Scientist: A tryptophan stands out on one helix of our target, an Fe-S metabolism associated domain-containing protein. These are the sequences.

Target: MNPVLPEQAQEALDAFGHTASWEQRARLLLQWGERLAPLAEHERQEEHRVHGCESLVWLLGEQRDGHWRFRADSDARLIRGLLAVLLARVDGIETRELARLDLNDWFTCLGLSRQLSPSRSNGLNAVLQRMRELAGQTAG

Starting 80-residue minibinder: MDVRDLFNAENFRELARILYERNDFDLFEEYFDERGVDRAKDVVLDVLEFFLEADDFDDPEYRARFARWERVLDELHALQ

Predicted structure:
């Protein structure tokens, strides 16, 4: 029962699948973070803040034809990489699948378990929970 | 200010920066003994991030310091 992955999620699986060390994976994360379009200054507002993260993180989401697209930003380069990888997994996701998404499974599939600390894992879960809240609000 | 005052701080990134700048494994061991493995992982990952941010890996001494902190991370994972 495997969903069809978004195109960028499949790209991430291929790219991280060729890494052999913690350093290689960290450097690839930094590269992925560079792909993350920065939010405009007026978008980095308190209402878009995701709390429970070590760094400043903002999240915006919009829905089109039942599918979600998120944008995110952070003041920390490695966190931008983690956000880019998360956004790749959820690009175009339906609300029902977003509610069921297993974050640990996704990061384990990428080989990124050792790139996460307890605090970074908690922060990423807070981002995912905020995505779910946004999707729940607009579904009504 | 005594650096050990940072052991209970909410934000462990300041301690990680000091560890990175001083390359101080004895201070790190004190922190590990007081706060345990999960907090130690948080700090070491931030230390490693400072190395990546500065990206001075053409310097062999810099690379050796990075590698030693990587071994610390490996040891912490082995405790789990």
């Amino acid at each position: 029962m495997n969903p069809v992955l978004p195109e960028q999620a499949q790209e991430a699986l291929d790219a991280f699948g060729h890494t052999a060390s913690w350093e290689q994976r960290a450097r690839l994360l930094l590269q992925w973070g560079e792909r993350l379009a920065p939010l405009a200054e007026h978008e980095r507002q308190e209402e878009h803040r995701v709390h429970g993260c070590e760094s400043l993180v903002w999240l915006l989401g919009e829905q089109r034809d039942g599918h979600w697209r998120f944008r995110a930003d952070s003041d920390a380069r490695l966190i931008r990489g983690l956000l880019a990888v998360l956004l790749a997994r959820v690009d175009g996701i339906e609300t029902r699948e977003l509610a069921r998404l297993d974050l640990n499974d996704w990061f384990t599939c990428l080989g990124l378990s050792r790139q996460l600390s307890p605090s970074r894992s908690n922060g990423l879960n807070a981002v995912l929970q905020r995505m779910r809240e946004l999707a729940g609000q607009t579904a009504g | 200010m005594d650096v050990r005052d940072l052991f209970n701080a909410e934000n462990f990134r300041e301690l990680a920066r000091i560890l990175y700048e001083r390359n101080d494994f004895d201070l790190f061991e004190e922190y590990f003994d007081e706060r345990g493995v999960d907090r130690a992982k948080d700090v070491v990952l931030d230390v490693l991030e400072f190395f990546l941010e500065a990206d001075d890996f053409d310097d062999p001494e810099y690379r050796a310091r990075f590698a030693r902190w990587e071994r610390v991370l490996d040891e912490l994972h082995a405790l789990q």

How does the binder meet that tryptophan?

Colleague: Target W22 lies against binder L45, L48 and L52 from helix 4, and F66 and L73 from helix 5. Nearby, binder carboxylates pair with target R27 and R120. Every structure and binding outcome here is predicted by computation, and none is measured.

Scientist: Taking the starting design as the parent, what does D42E+E49M do to the binder?

Colleague: It is predicted to bind worse. In helix 4, D42 hydrogen-bonds to target S117 and S119, while E49 touches L78 and forms a salt bridge with R120. Glutamate lengthens the first side chain and methionine neutralizes the second. The mutant has no reliable pose, and either substitution could be responsible.

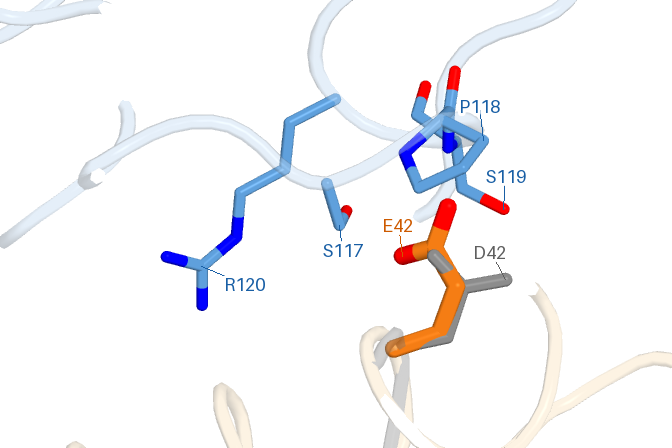
D42E overlaid on the parent's pose near target S117, P118, S119 and R120, with the old side chain gray, the new one orange and target residues blue. Only one of the repeated predictions is pictured each time, with dashes for its possible hydrogen bonds; some don't hold up in repeat predictions, and the text doesn't count them.

Scientist: And D42E+L48N?

Colleague: Predicted affinity falls, again without a dependable pose. An extra methylene may misplace the carboxylate that meets the target serines, and asparagine puts a polar amide where leucine covers W22. D42E is common to both mutants, but never appears alone.

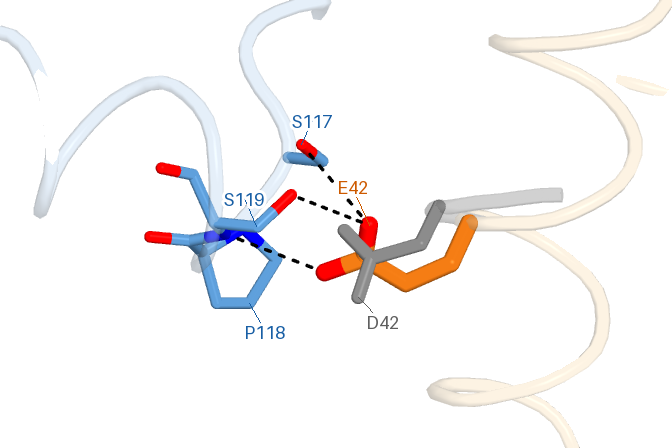
D42E beside target S117, P118 and S119.

Scientist: What about L48K+E49D?

Colleague: That is predicted to be severely damaging. Lysine brings a charge to the W22 contact, and aspartate keeps its charge but may be too short to reach R120. With no convincing placement for the mutant, both explanations are inferences.

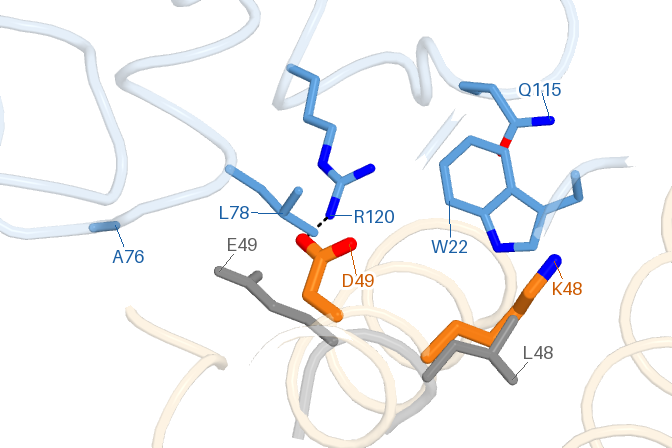
L48K+E49D with target W22, A76, L78, Q115 and R120.

Scientist: How does D46K+F66R fare?

Colleague: It ranks lower. D46, in helix 4, sits near the like-charged target E54 but pairs with R120, so lysine could trade one repulsion for another. F66R replaces a ring lying against W22 and E23 with a charged side chain. No trustworthy pose emerges to separate the effects.

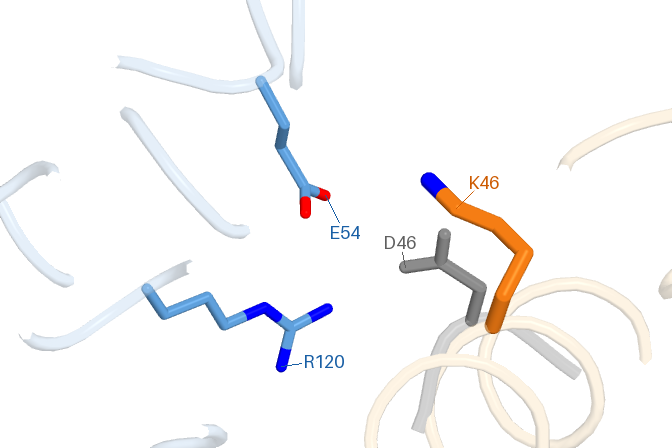
D46K near target E54 and R120.

Scientist: What happens with H77D?

Colleague: Computed binding goes up. The helix 5 histidine only rests against target R114, whereas aspartate forms a salt bridge with it. That charge pairing probably outweighs binder L45 losing touch with L116 and binder R63 approaching the like-charged R27. This mutant becomes the parent.

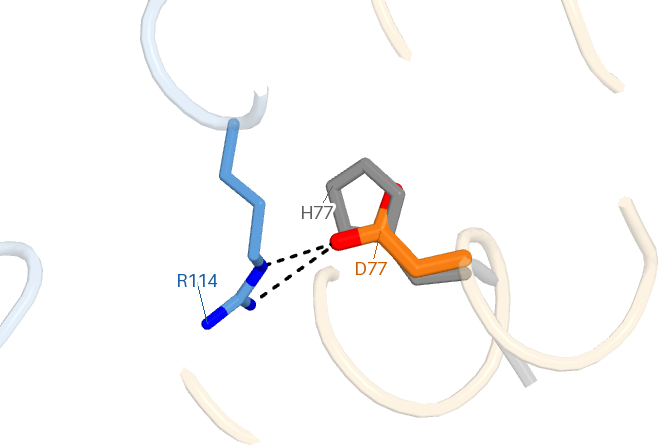
H77D beside target R114.

Scientist: And L45V on that parent?

Colleague: It is predicted to be tolerated, with about the same ranking. Leucine touches target W22 and S117; the shorter valine keeps S117 and exchanges W22 for R120. The position seems to accept a smaller hydrophobic side chain, but the parent keeps leucine.

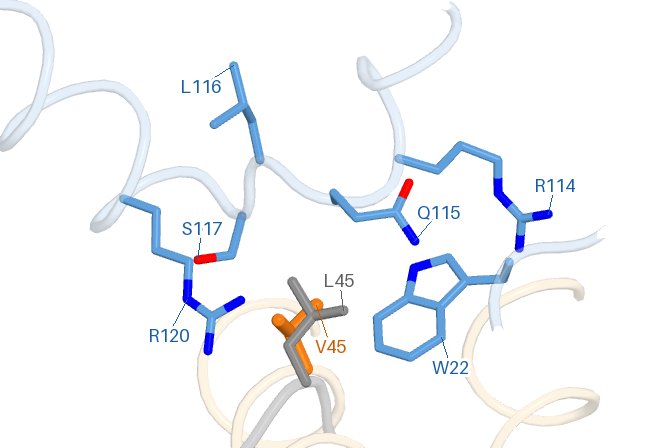
L45V among target W22, R114, Q115, L116, S117 and R120.

Scientist: What about R63S+F66I, both in helix 5?

Colleague: The pair is predicted to bind worse. Serine gives up the salt bridge to target E23, along with the unfavorable proximity to R27. Isoleucine loses the phenylalanine's contact with W22 and only grazes E23. The binder also shifts, so the cost can't be assigned to one position.

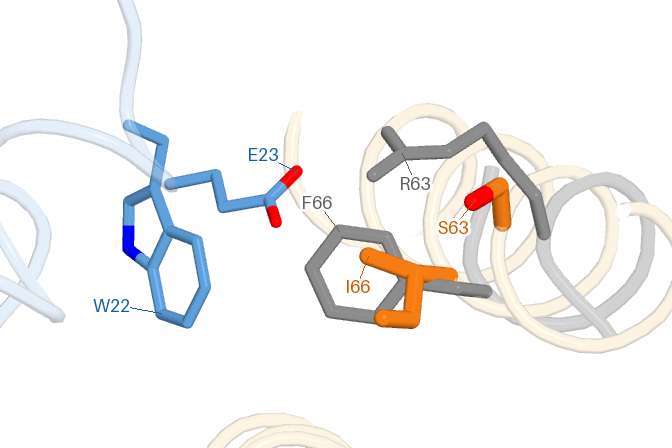
R63S+F66I with target W22 and E23.

Scientist: How does L52I+D74E come out?

Colleague: Predicted affinity falls sharply, and the pose becomes uncertain. In the parent, L52 nestles against target W22 and R27, and D74 in helix 5 pairs with R114. Both substitutions conserve chemistry, so geometry may be the issue: isoleucine branches nearer the backbone, and glutamate reaches farther.

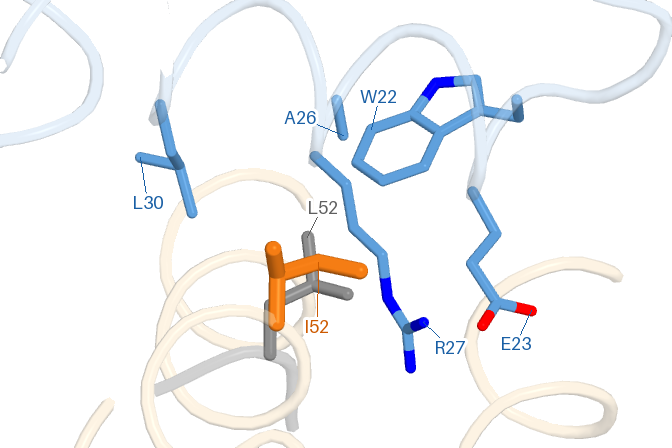
L52I among target W22, E23, A26, R27 and L30.

Scientist: And L73M+D74E?

Colleague: It ranks far lower, with no reliable pose. Methionine puts a more flexible chain where leucine meets W22, and the R114 partner is lengthened again. Two large losses cast suspicion on D74E, though its companions could also be costly.

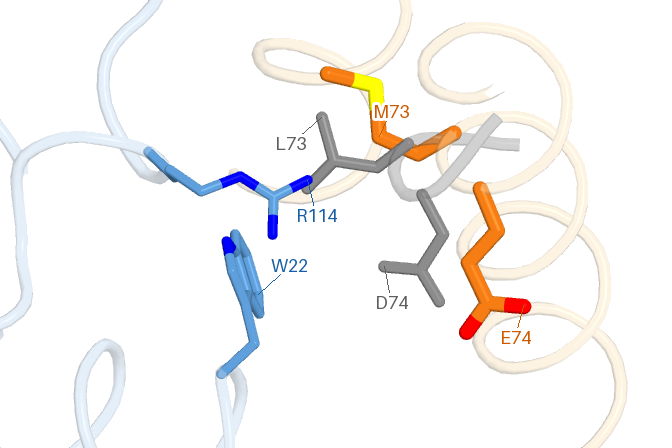
L73M+D74E with target W22 and R114.

Scientist: What does E53L+F57R do?

Colleague: It is predicted to be strongly advantageous. In helix 4, E53 hardly reaches target R77, whereas leucine lies against it, plausibly along the arginine's hydrocarbon stem. In the following loop, R57 keeps the phenylalanine's contact with target R27 despite their like charges. Binder L52 also gains A26, and binder Y62 hydrogen-bonds to R27. Neither substitution can take sole credit, and both enter the new parent.

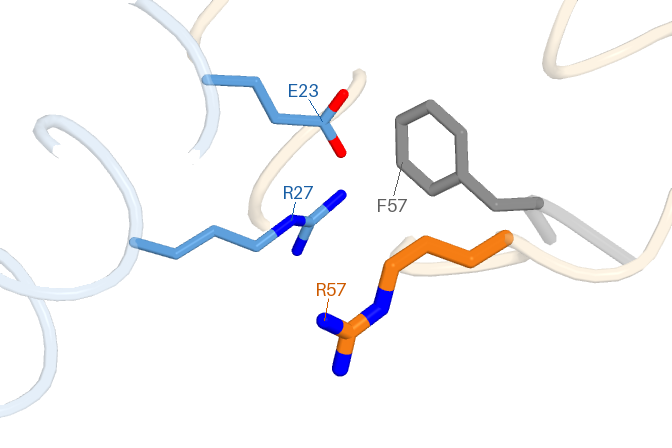
F57R near target E23 and R27.

Scientist: And F50V+E70K?

Colleague: Computed binding stays about level. Position 50 in helix 4 has no lasting target contact with either residue. In helix 5, lysine removes the like-charge pairing of E70 with target E23 and touches W22. That sounds helpful, but binder D46 moves near the negative E54, and the various changes may cancel. The parent stays.

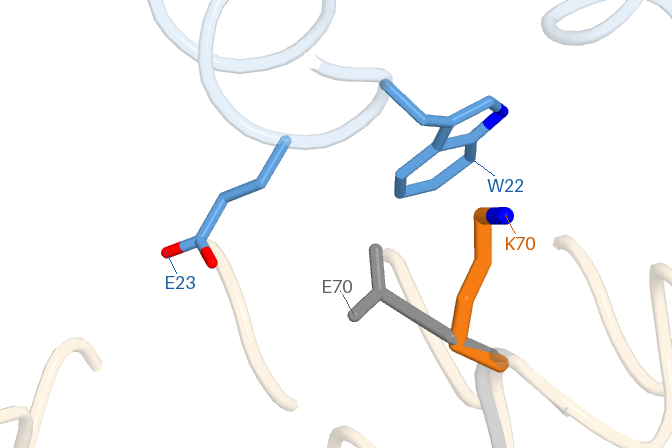
E70K near target W22 and E23.

Scientist: What about F12N, over in helix 2?

Colleague: The prediction is that it binds worse. Phenylalanine leans on E54 in a target loop, and the smaller asparagine loses that contact. Binder D42 also ends up near E54, putting two negative charges together.

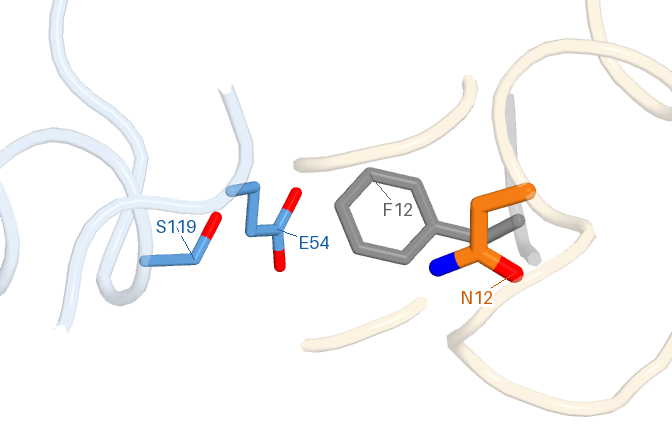
F12N near target E54 and S119.

Scientist: How does R57P fare?

Colleague: Predicted affinity falls. Proline removes the like charge beside target R27, but also loses the contact with it and restricts the loop's backbone. The contact may be worth more than the repulsion costs, though this doesn't show that arginine beats the original phenylalanine.

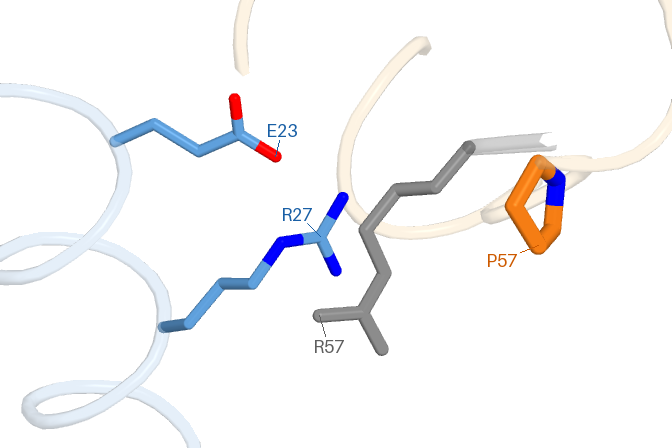
R57P near target E23 and R27.

Scientist: And D46S+D77N?

Colleague: Computed binding goes down steeply. Serine loses the salt bridge to target R120, and asparagine only brushes R114, where aspartate forms another. Binder Y62 also loses its hydrogen bond to R27. Neutralizing two arginine partners is the likely cause, in unknown shares.

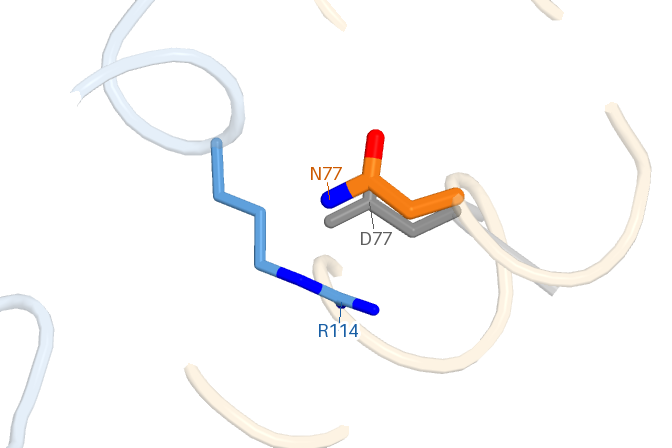
D77N beside target R114.

Scientist: What does D74P do?

Colleague: It is predicted to be damaging. The salt bridge to target R114 dwindles to a marginal contact, and proline may distort helix 5. Binder E70 gains a hydrogen bond to the backbone of E23 and L45 touches L116, apparently without compensating.

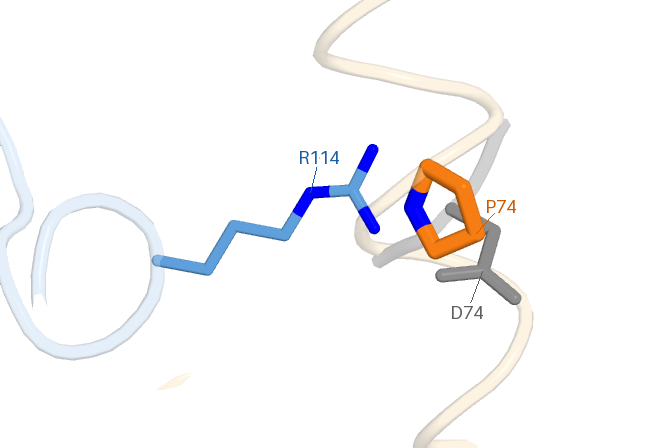
D74P beside target R114.

Scientist: What about F12H?

Colleague: It ranks lower. Histidine keeps the contact with target E54 and adds a hydrogen bond, so its own contacts don't explain the loss. As with asparagine, though, binder D42 comes close to E54. Phenylalanine may help hold those carboxylates apart.

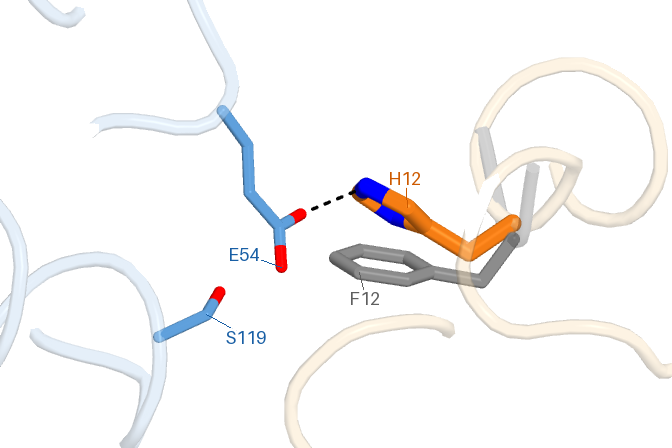
F12H near target E54 and S119.

Scientist: And E49I?

Colleague: This mutant is predicted to bind worse. Isoleucine still touches target L78 but cannot pair with R120, and the hydrogen bond from binder Y62 to R27 disappears too. Hydrophobic contact alone seems insufficient here. Since the earlier methionine and aspartate mutants also rank lower, charge and reach may both count.

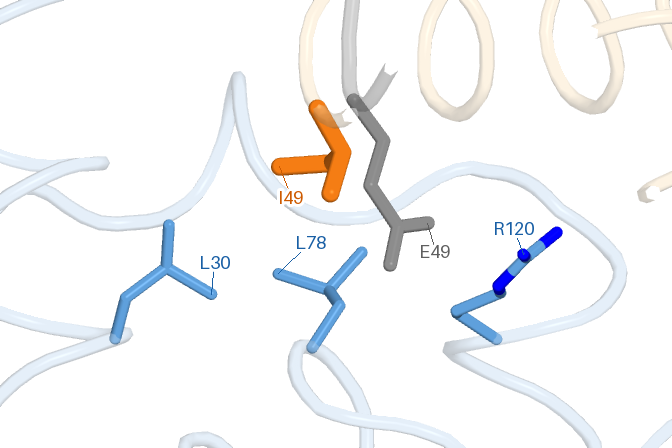
E49I among target L30, L78 and R120.

Scientist: How does L52K come out?

Colleague: Predicted affinity falls a long way, leaving no credible pose. Leucine fits against target W22, A26 and R27. Lysine would probably bury a positive charge in that largely nonpolar spot, right beside an arginine.

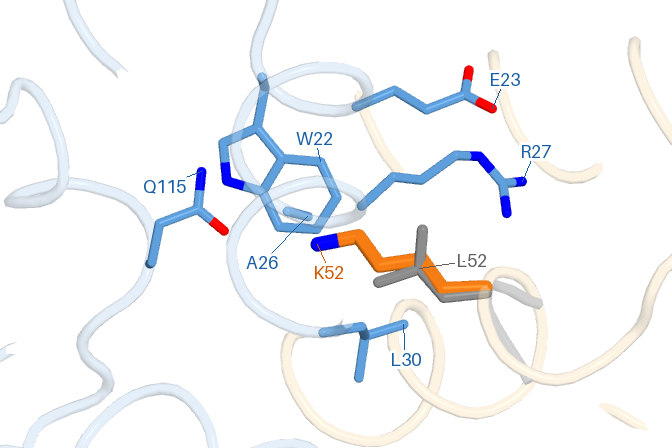
L52K overlaid on the parent's pose among target W22, E23, A26, R27, L30 and Q115.

Scientist: And F12Y+L48S?

Colleague: Computed binding goes down markedly. Tyrosine loses the contact with target E54, which binder D42 again approaches. Serine still touches W22 but offers little nonpolar surface. The effects spread: binder L52 leaves W22, E49 loses its salt bridge to R120, and D42 loses its hydrogen bond to the S119 backbone. Either substitution might drive that rearrangement.

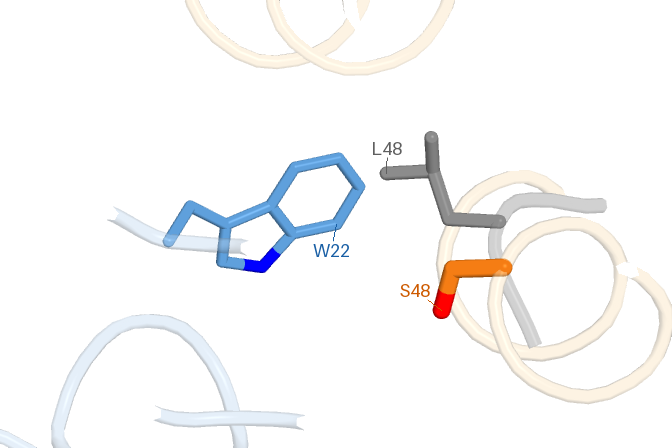
L48S beside target W22.

Scientist: Which design comes out best overall?

Colleague: The one carrying E53L+F57R+H77D. It is predicted to bind far better than the starting design, with a confidently modelled interface.

Final sequence: MDVRDLFNAENFRELARILYERNDFDLFEEYFDERGVDRAKDVVLDVLEFFLLADDRDDPEYRARFARWERVLDELDALQ

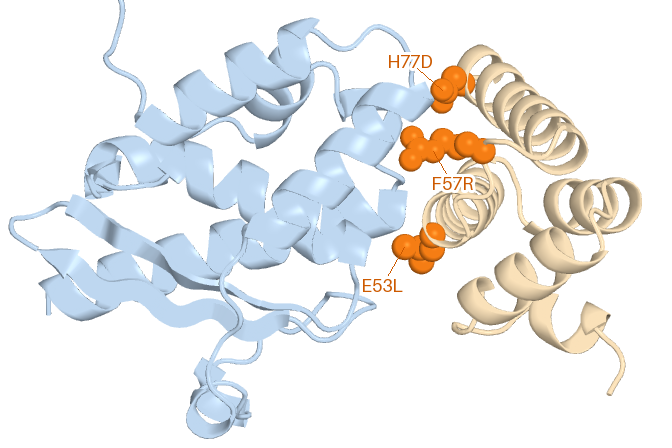
The final complex, with the target pale blue, the binder pale orange and side chains that differ from the start as orange spheres.

Scientist: So what does this target want from a binder?

Colleague: The predictions favor a hydrophobic cradle for target W22, made of binder L45, L48, L52, F66 and L73. Valine is tolerated at 45, while L52 has the clearest individual case for keeping charge out.

Around that cradle, they favor carboxylates facing target arginines: binder D74 and D77 for R114, and D46 and E49 for R120. Binder D42 meets the target serines, and F12 rests on E54, where phenylalanine does better than asparagine or histidine. Binder L53 against target R77 and R57 against R27 are favored as a pair.

The predictions argue against neutralizing those salt bridges and against proline at 57 or 74. They also discourage polar residues at 48 and changes in carboxylate length at 42, 49 or 74, although that evidence comes only from double mutants.